# Side-chain replacements in a minibinder against a BclA C-terminal domain

The target is a BclA C-terminal domain-containing protein from Eubacteriales, possibly just one domain of it.

Target sequence: MPLVLRARPARLVQLALLVLLALPELPERKAPPGRLARLVLPALLAQLVPPEPQAHATNVGSQTLATTGDDASFDTNQVEEGTAITHTTSTATFTLGETGIYRVSYSVVATNTSSTGTVGVELENNSTPVPGSESQATISTTNDLATLAASVLVNVTGTATITLTSTENNVTLTEAGIVIQKLN

Starting design, a 70-residue minibinder: MKKEIANIHVMPFTDIDGNELLTGMFNLRVDGKMKGFITVDINLADYPDKTDEELEKIVLKKMVEEAKKQ

A model of the two together, with the target as the first chain:
């Protein structure tokens, strides 16, 4: 079971930074002393309470969103907990089937293989742009890579669909990831 | 096996309770292949005297720690 990712507020810090770190395998960890190791009640509640609904999907293949409004597809479901968030592999649409507030986060590696210019994506809720979800970058040399990312809250009444949608023509994605968590 | 973190983004996020967080987002790569997209948070209330630069280093450290658990 992958670890649950926790919901977080938004603050824009412009870090277009690709960092490659080689992590050694480290089996050692310090055990904290004291009362925090007493997990009887939290561990019991985790076993009796269903996991928080979440979905984590990826696509590591190349996909070209030829036209503004084209949706990214995700060919691998890494995590699907609960039934409130559903997604069929190799499709674009995530279905949020319960009323509540969801956190939706994405990260993509984007380029334009034909020209320079702007690459961009946004989240769409029932095909309507989610405010604050757009990320854009300028490709100054054809095939240069940019990373685009955002994290936003979406309020759902009843059901909704979520897509990651191109805001420009000819946006090529080579790595895409999305995480959706129901907060309440 | 070689684990790497890539496509790092650090951005603020306000949660449903109004807490101001700093969110780190990254791709986990294993042997050069993307294996997942992972986010971590810190609560800015826990770090009231830190500069943006110091906060980014704290988030980066948390991202590295999370990647090791995977």
């Amino acid at each position: 079971m992958p670890l649950v990712l926790r919901a977080r507020p938004a603050r824009l810090v412009q870090l277009a930074l690709l960092v490659l770190l080689a992590l050694p395998e480290l089996p050692e960890r310090k055990a904290p002393p004291g009362r925090l190791a007493r997990l009887v009640l939290p561990a019991l509640l985790a076993q009796l309470v269903p996991p928080e609904p979440q979905a984590h999907a990826t696509n590591v293949g190349s996909q070209t969103l030829a036209t503004t409004g084209d949706d990214a597809s995700f060919d691998t479901n890494q995590v699907e907990e609960g039934t409130a968030i559903t997604h069929t592999t190799s499709t674009a649409t995530f279905t949020l089937g319960e009323t509540g507030i969801y956190r939706v986060s994405y990260s993509v590696v984007a380029t334009n293989t034909s020209s320079t210019g702007t690459v961009g994506v946004e989240l769409e809720n029932n095909s309507t742009p989610v405010p604050g979800s757009e990320s854009q970058a300028t490709i100054s040399t054809t095939n240069d890579l940019a990373t685009l990312a955002a994290s936003v809250l979406v309020n759902v009444t009843g059901t909704a669909t979520i897509t990651l949608t191109s805001t420009e023509n000819n946006v090529t994605l080579t790595e895409a990831g999305i995480v959706i968590q129901k907060l309440n | 096996m070689k684990k790497e973190i890539a496509n790092i983004h650090v951005m603020p996020f306000t949660d449903i309770d109004g807490n101001e967080l700093l969110t780190g987002m990254f791709n986990l790569r294993v042997d050069g292949k993307m294996k997942g997209f992972i986010t971590v948070d810190i609560n800015l209330a826990d770090y009231p005297d830190k500069t943006d630069e110091e906060l980014e280093k704290i988030v980066l450290k948390k991202m590295v720690e999370e990647a090791k658990k995977q």

The structures and binding effects here are computational predictions, not experimental measurements.

The binder lays its strands against the target's. On strand 2, binder H9, M11 and F13 follow the target stretch from T147 to L153, and loop residue I16 meets target I101, L153 and L183. Binder F37, on strand 4, covers target S105–S107 and G177–V179. Two target charges have polar partners: R103 pairs with binder T23 and D41, and E175 with binder N7, N27 and R29. This design is the current lead at the outset.

Candidate 1. The binder bearing F13L, on strand 2, is predicted to engage the target far less tightly than the current lead does. F13 rests against target R103, S151, V152 and L153, whereas the leucine variant cannot be placed reliably. A shorter, branched side chain may cover this patch poorly.

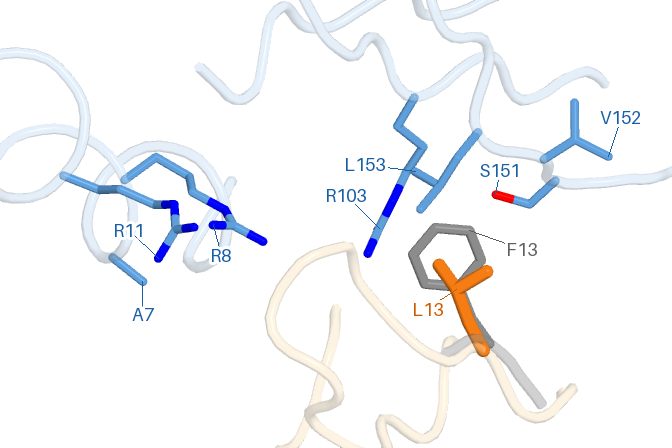
F13L near target R103 and S151–L153, with the old side chain gray, the new one orange and target residues blue. These views use one predicted model apiece and draw its polar contacts as dashes; the text counts only contacts that most of the models share.

Candidate 2. For T14W on strand 2 with N19L on strand 3, predicted binding is much lower. Binder T14 only grazes target L153, and N19 has no lasting partner. The variant has no dependable docked structure, so the contacts cannot say which of these greasier side chains does the harm.

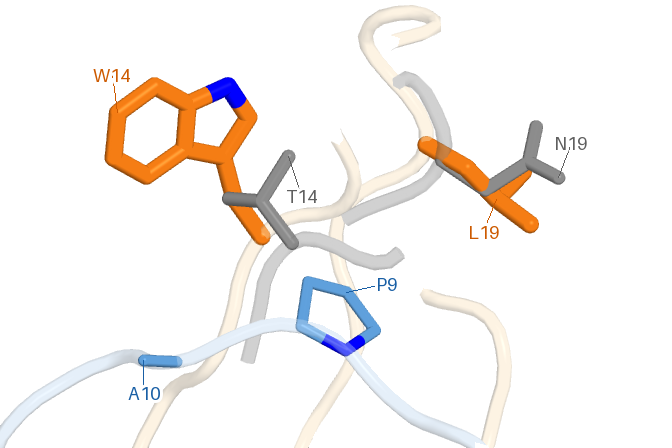
T14W and N19L laid onto the earlier design's pose, near target P9 and A10.

Candidate 3. The D52I variant, altered in helix 1, is expected to bind the target worse. D52 makes no consistent target contact, and the variant's position on the target is uncertain. The contacts offer no explanation, though losing a charged helix residue could affect the binder's own fold.

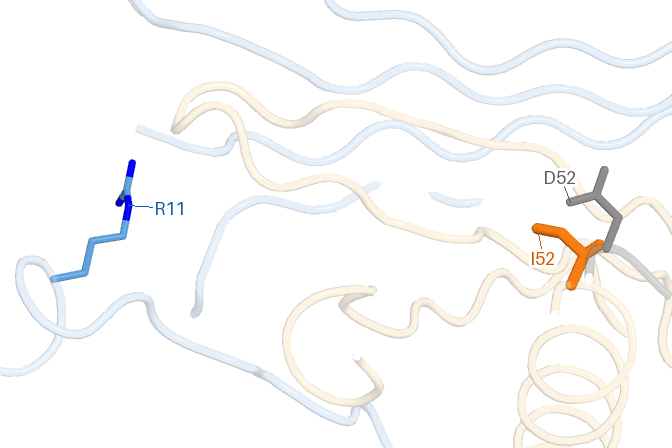
D52I with target R11.

Candidate 4. With H9N on strand 2, the binder is predicted to hold the target about as tightly as the current lead does. H9 hydrogen-bonds to target T147 and lies along T147–A149. Asparagine keeps only A149, while binder M25 picks up target S151. The histidine's hydrogen bond appears dispensable, and the lead stays unchanged.

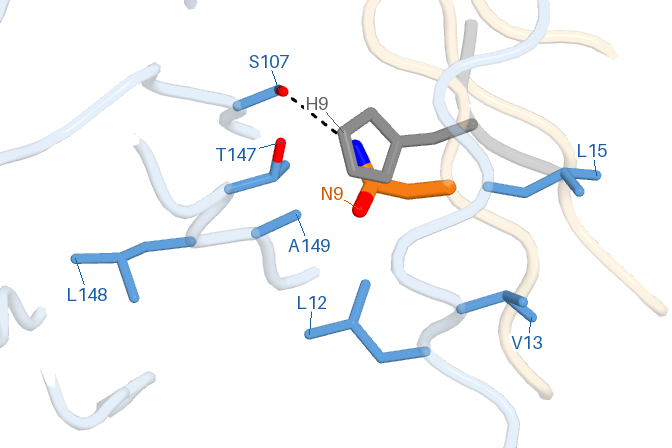
H9N with target S107 and T147–A149.

Candidate 5. For T39I, on strand 4, computed binding is higher. Threonine just brushes target S105, but isoleucine settles against V179. The binder moves, and its I16 also reaches target N184. Isoleucine keeps the branching that suits a strand and probably gives the valine a better nonpolar partner. T39I is carried forward as the current lead.

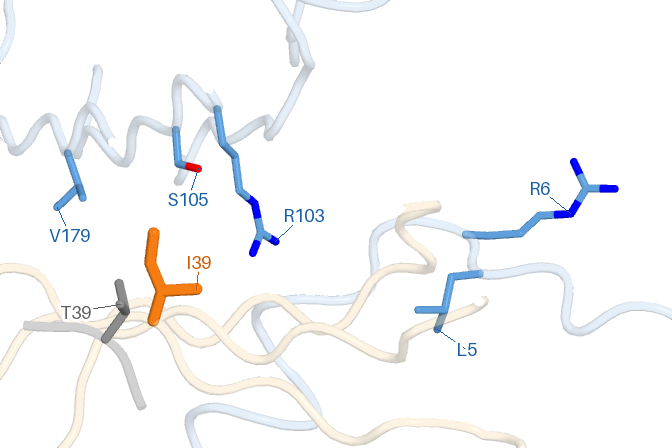
T39I with target R103, S105 and V179.

Candidate 6. The F37L variant, also on strand 4, is predicted to bind the target far better. Leucine gives up target S105 but keeps the backbone hydrogen bond to H56 and the contacts with Y106, S107 and G177–V179. As the binder resettles, its M25 meets target S105 and Y106, and its N27 hydrogen-bonds to S107. The smaller side chain plausibly lets neighbouring strand 3 sit closer. The current lead now carries T39I and F37L.

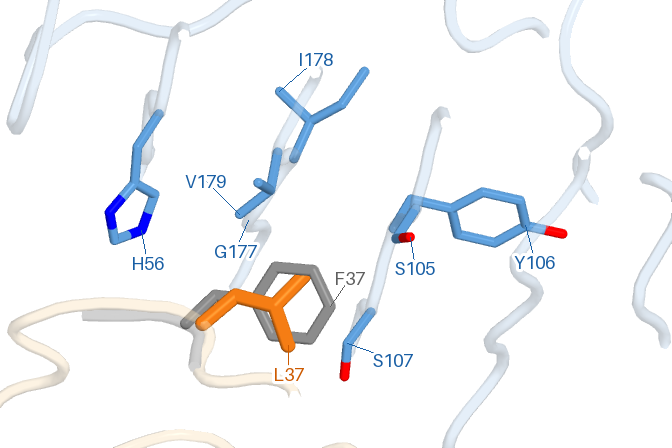
F37L with target H56, S105–S107 and G177–V179.

Candidate 7. The binder bearing the loop replacement N7F is modelled to engage the target less tightly than the current lead does. N7 hydrogen-bonds to target S107 and T147, whereas phenylalanine simply leans on V109 and T147. The binder shifts, and its H9, M11 and M34 lose target L148, A149 and T58, respectively. A large, wholly nonpolar ring may fit poorly beside these hydroxyls.

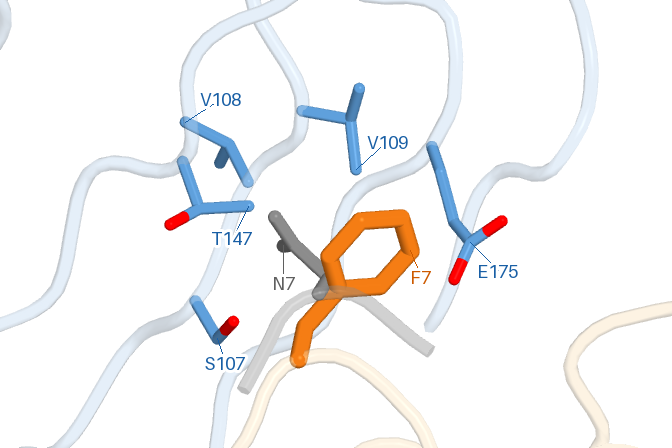
N7F with target S107–V109, T147 and E175.

Candidate 8. For I39Q, on strand 4, predicted binding is lower. Glutamine trades the contact with target V179 for hydrogen bonds to S105 and Q181. In the altered placement, binder N7 turns from target S107 and T147 to E175, and H9 leaves L148. Since isoleucine also outperforms threonine, this position seems to favor nonpolar contact over hydrogen bonding.

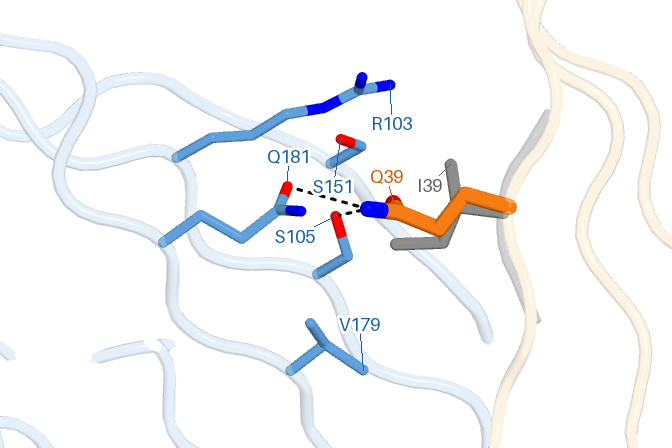
I39Q with target S105, V179 and Q181.

Candidate 9. The F13E variant, on strand 2, is expected to bind the target much worse. Glutamate forms a salt bridge with target R103 and a hydrogen bond to S151, but abandons V152 and L153. The binder shifts, loosening its H9 and M11 from target T147–A149. The charge pair apparently cannot repay the loss of nonpolar cover.

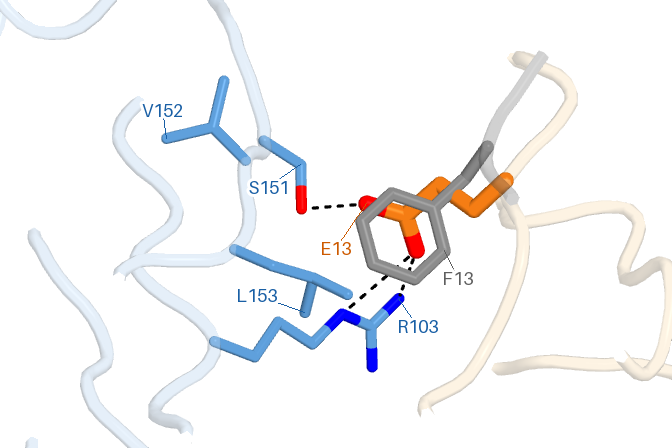
F13E with target R103 and S151–L153.

Candidate 10. With F13W on strand 2 and M25H on strand 3, the binder is predicted to grip far less tightly than the current lead does. Tryptophan keeps target R103, S151 and L153 but misses V152, and histidine keeps S105 but misses Y106. Binder H9 and M11 also lose contacts along target L148–A150. Either the bulkier ring or the more polar position 25 could be responsible.

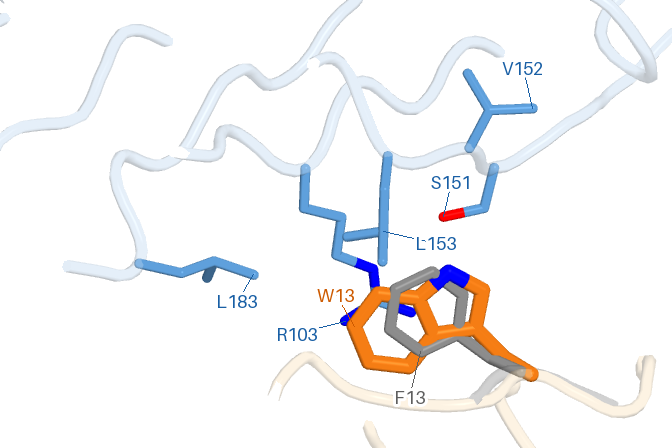
F13W with target R103, S151–L153 and L183, the old binder laid onto the new pose.

Candidate 11. For N7Y in the loop with L37Y on strand 4, computed binding is far lower. Y7 lies against target V109 and E175, without asparagine's hydrogen bonds. Y37 leaves target Y106, I178 and V179, reaches T58 and A176, and hydrogen-bonds to E175. The binder moves, and its N27 loses the bond to target S107. The effects cannot be separated, but phenylalanine's showing at each position suggests that both disfavor large rings.

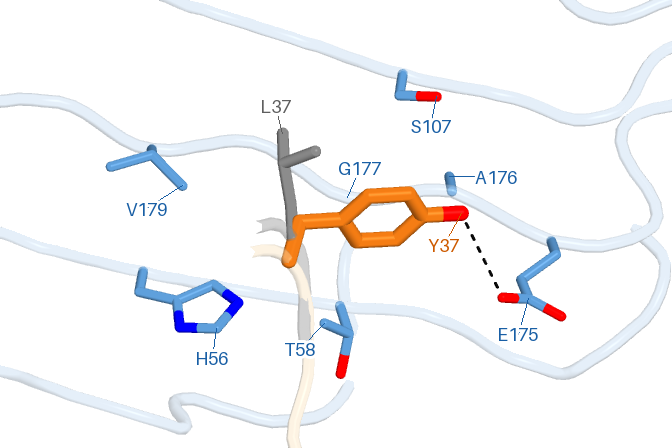
L37Y with target H56, T58, S107, E175–G177 and V179.

Candidate 12. The R29D variant, on strand 3, is predicted to bind the target worse. The salt bridge to target E175 gives way to two negative charges side by side. Repulsion is the likely cost, and the displaced binder also loses N7's hydrogen bonds to target S107 and T147.

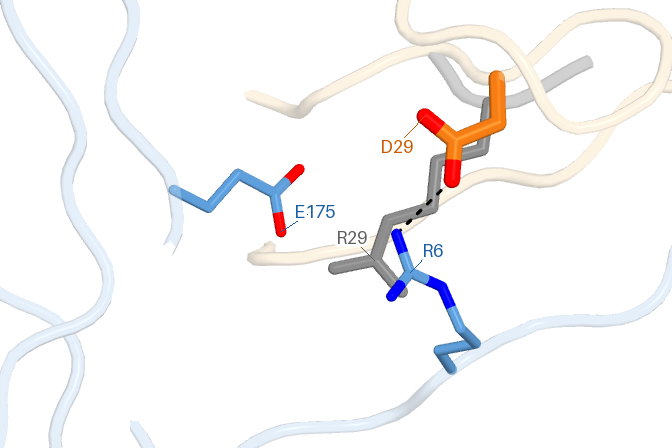
R29D with target R6 and E175, the old binder laid onto the new pose.

Candidate 13. The binder bearing H9M on strand 2 and D41Y on strand 4 is expected to engage the target far less tightly than the current lead does. These replacements remove H9's hydrogen bond to target T147 and D41's salt bridge to R103, and no trustworthy complex emerges. The tolerance for H9N casts suspicion on D41Y, but methionine may behave differently from asparagine.

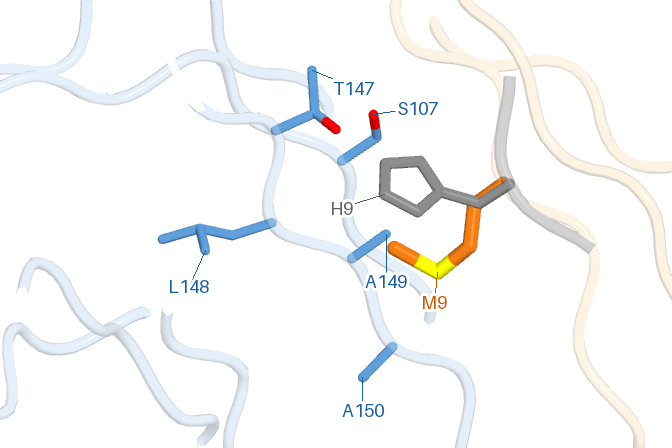
H9M laid onto the earlier design's pose, with target S107 and T147–A150.

Candidate 14. For F13M, on strand 2, predicted binding is roughly steady. Methionine retains all of phenylalanine's partners, target R103 and S151–L153. With some repositioning, binder M34 gains target G177, while N7 loses its hydrogen bonds and M11 loses A149. A flexible nonpolar chain seems able to trace this patch where branched leucine fails, so a ring is not essential. The lead keeps F13.

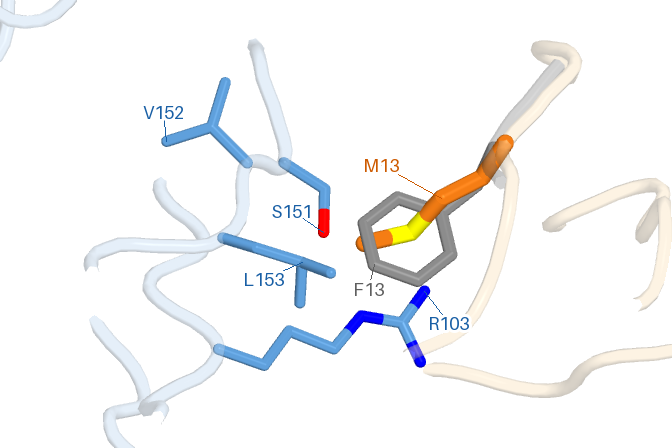
F13M with target R103 and S151–L153.

Candidate 15. The variant with M11S on strand 2 and R29Q on strand 3 is modelled to bind the target worse. Serine lets go of target A149 and A150, and glutamine holds E175 by a hydrogen bond instead of a salt bridge. Binder M25 picks up A149, but H9 loses T147 and N7 its bond to S107. Lost nonpolar cover is a plausible cause, although neither replacement is tested alone.

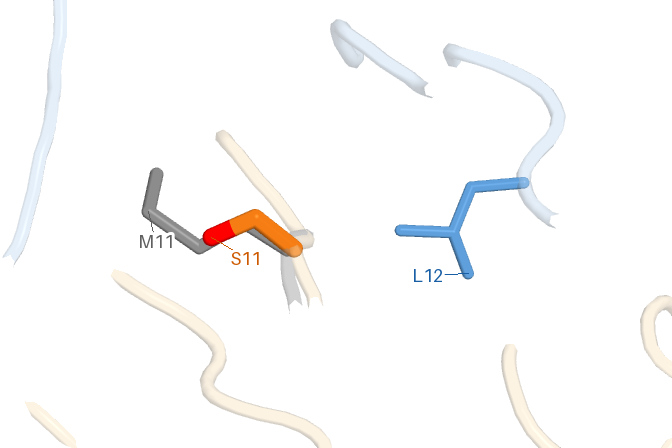
M11S with target L12, the old binder laid onto the new pose.

Candidate 16. With N7H in the loop, the binder is predicted to hold the target about as tightly as the current lead does, and N7 is kept. Like phenylalanine, histidine touches target V109 and T147 without asparagine's hydrogen bonds. The binder shifts, its H9 leaving target L148 and its M25 leaving S105 and Y106. Lost hydrogen bonds alone therefore do not explain N7F, and histidine's smaller size or polarity may matter.

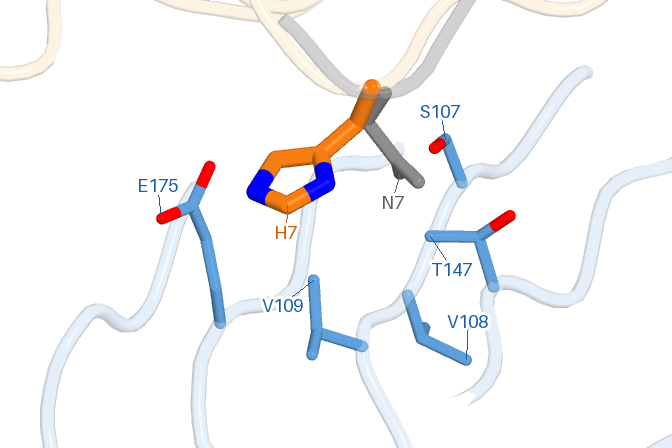
N7H with target S107–V109, T147 and E175.

Candidate 17. For N19K with R29H, both on strand 3, computed binding is higher. Position 19 still has no stable target partner, and H29 replaces the salt bridge to target E175 with a hydrogen bond. As the binder readjusts, its M34 gains a backbone hydrogen bond to target Q78, and L37 gains S105 while losing its backbone bond to H56. Neither replacement can take sole credit, but the salt bridge is evidently not required. Both are carried forward.

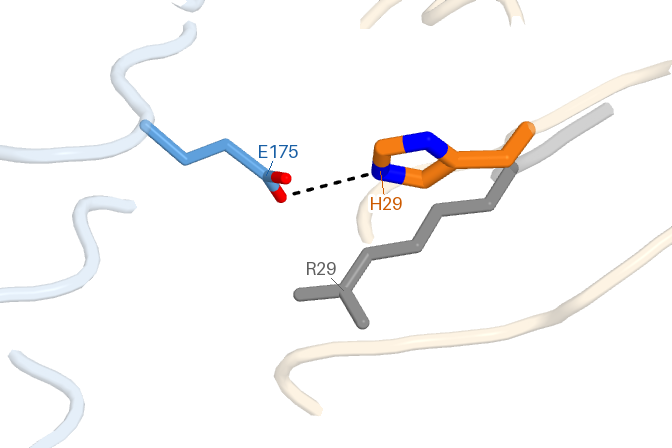
R29H with target E175.

Candidate 17 is the best design overall. It carries N19K, R29H, F37L and T39I, has a confidently modelled interface, and is predicted to bind far better than the start.

Final sequence: MKKEIANIHVMPFTDIDGKELLTGMFNLHVDGKMKGLIIVDINLADYPDKTDEELEKIVLKKMVEEAKKQ

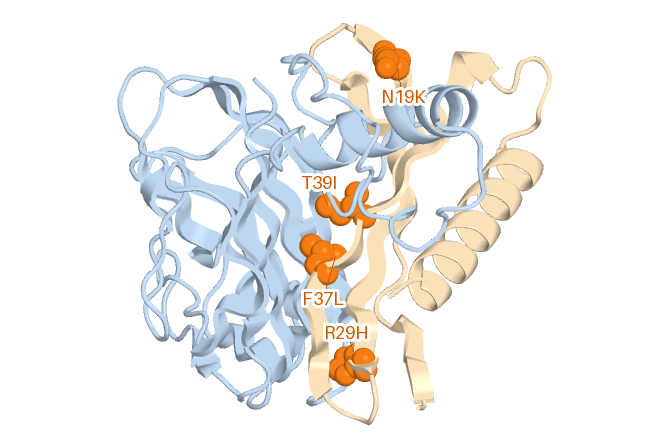
The final complex, with the target pale blue, the binder pale orange and side chains that differ from the start as orange spheres.

The predictions favor closely fitted nonpolar side chains across this target's strands. Leucine at binder position 37, over target S105–S107, G177 and V179, gives the largest predicted gain, and isoleucine at 39 suits V179. Position 13 does best with phenylalanine or methionine against target R103 and S151–L153. Binder M11, I16, M25 and M34 extend this cover, though none is varied alone.

Polar groups complete the modelled interface. Asparagine or histidine serves at binder positions 7 and 9, near target T147. Target E175 takes hydrogen bonds from binder N27 and H29, the latter tested only alongside K19, and target R103 keeps binder T23 and D41.

The predictions argue against large aromatic rings at 7 and 37, leucine or glutamate at 13, polar side chains at 39, and a negative charge at 29. They also discourage adding hydrophobic side chains where the binder has little or no target contact.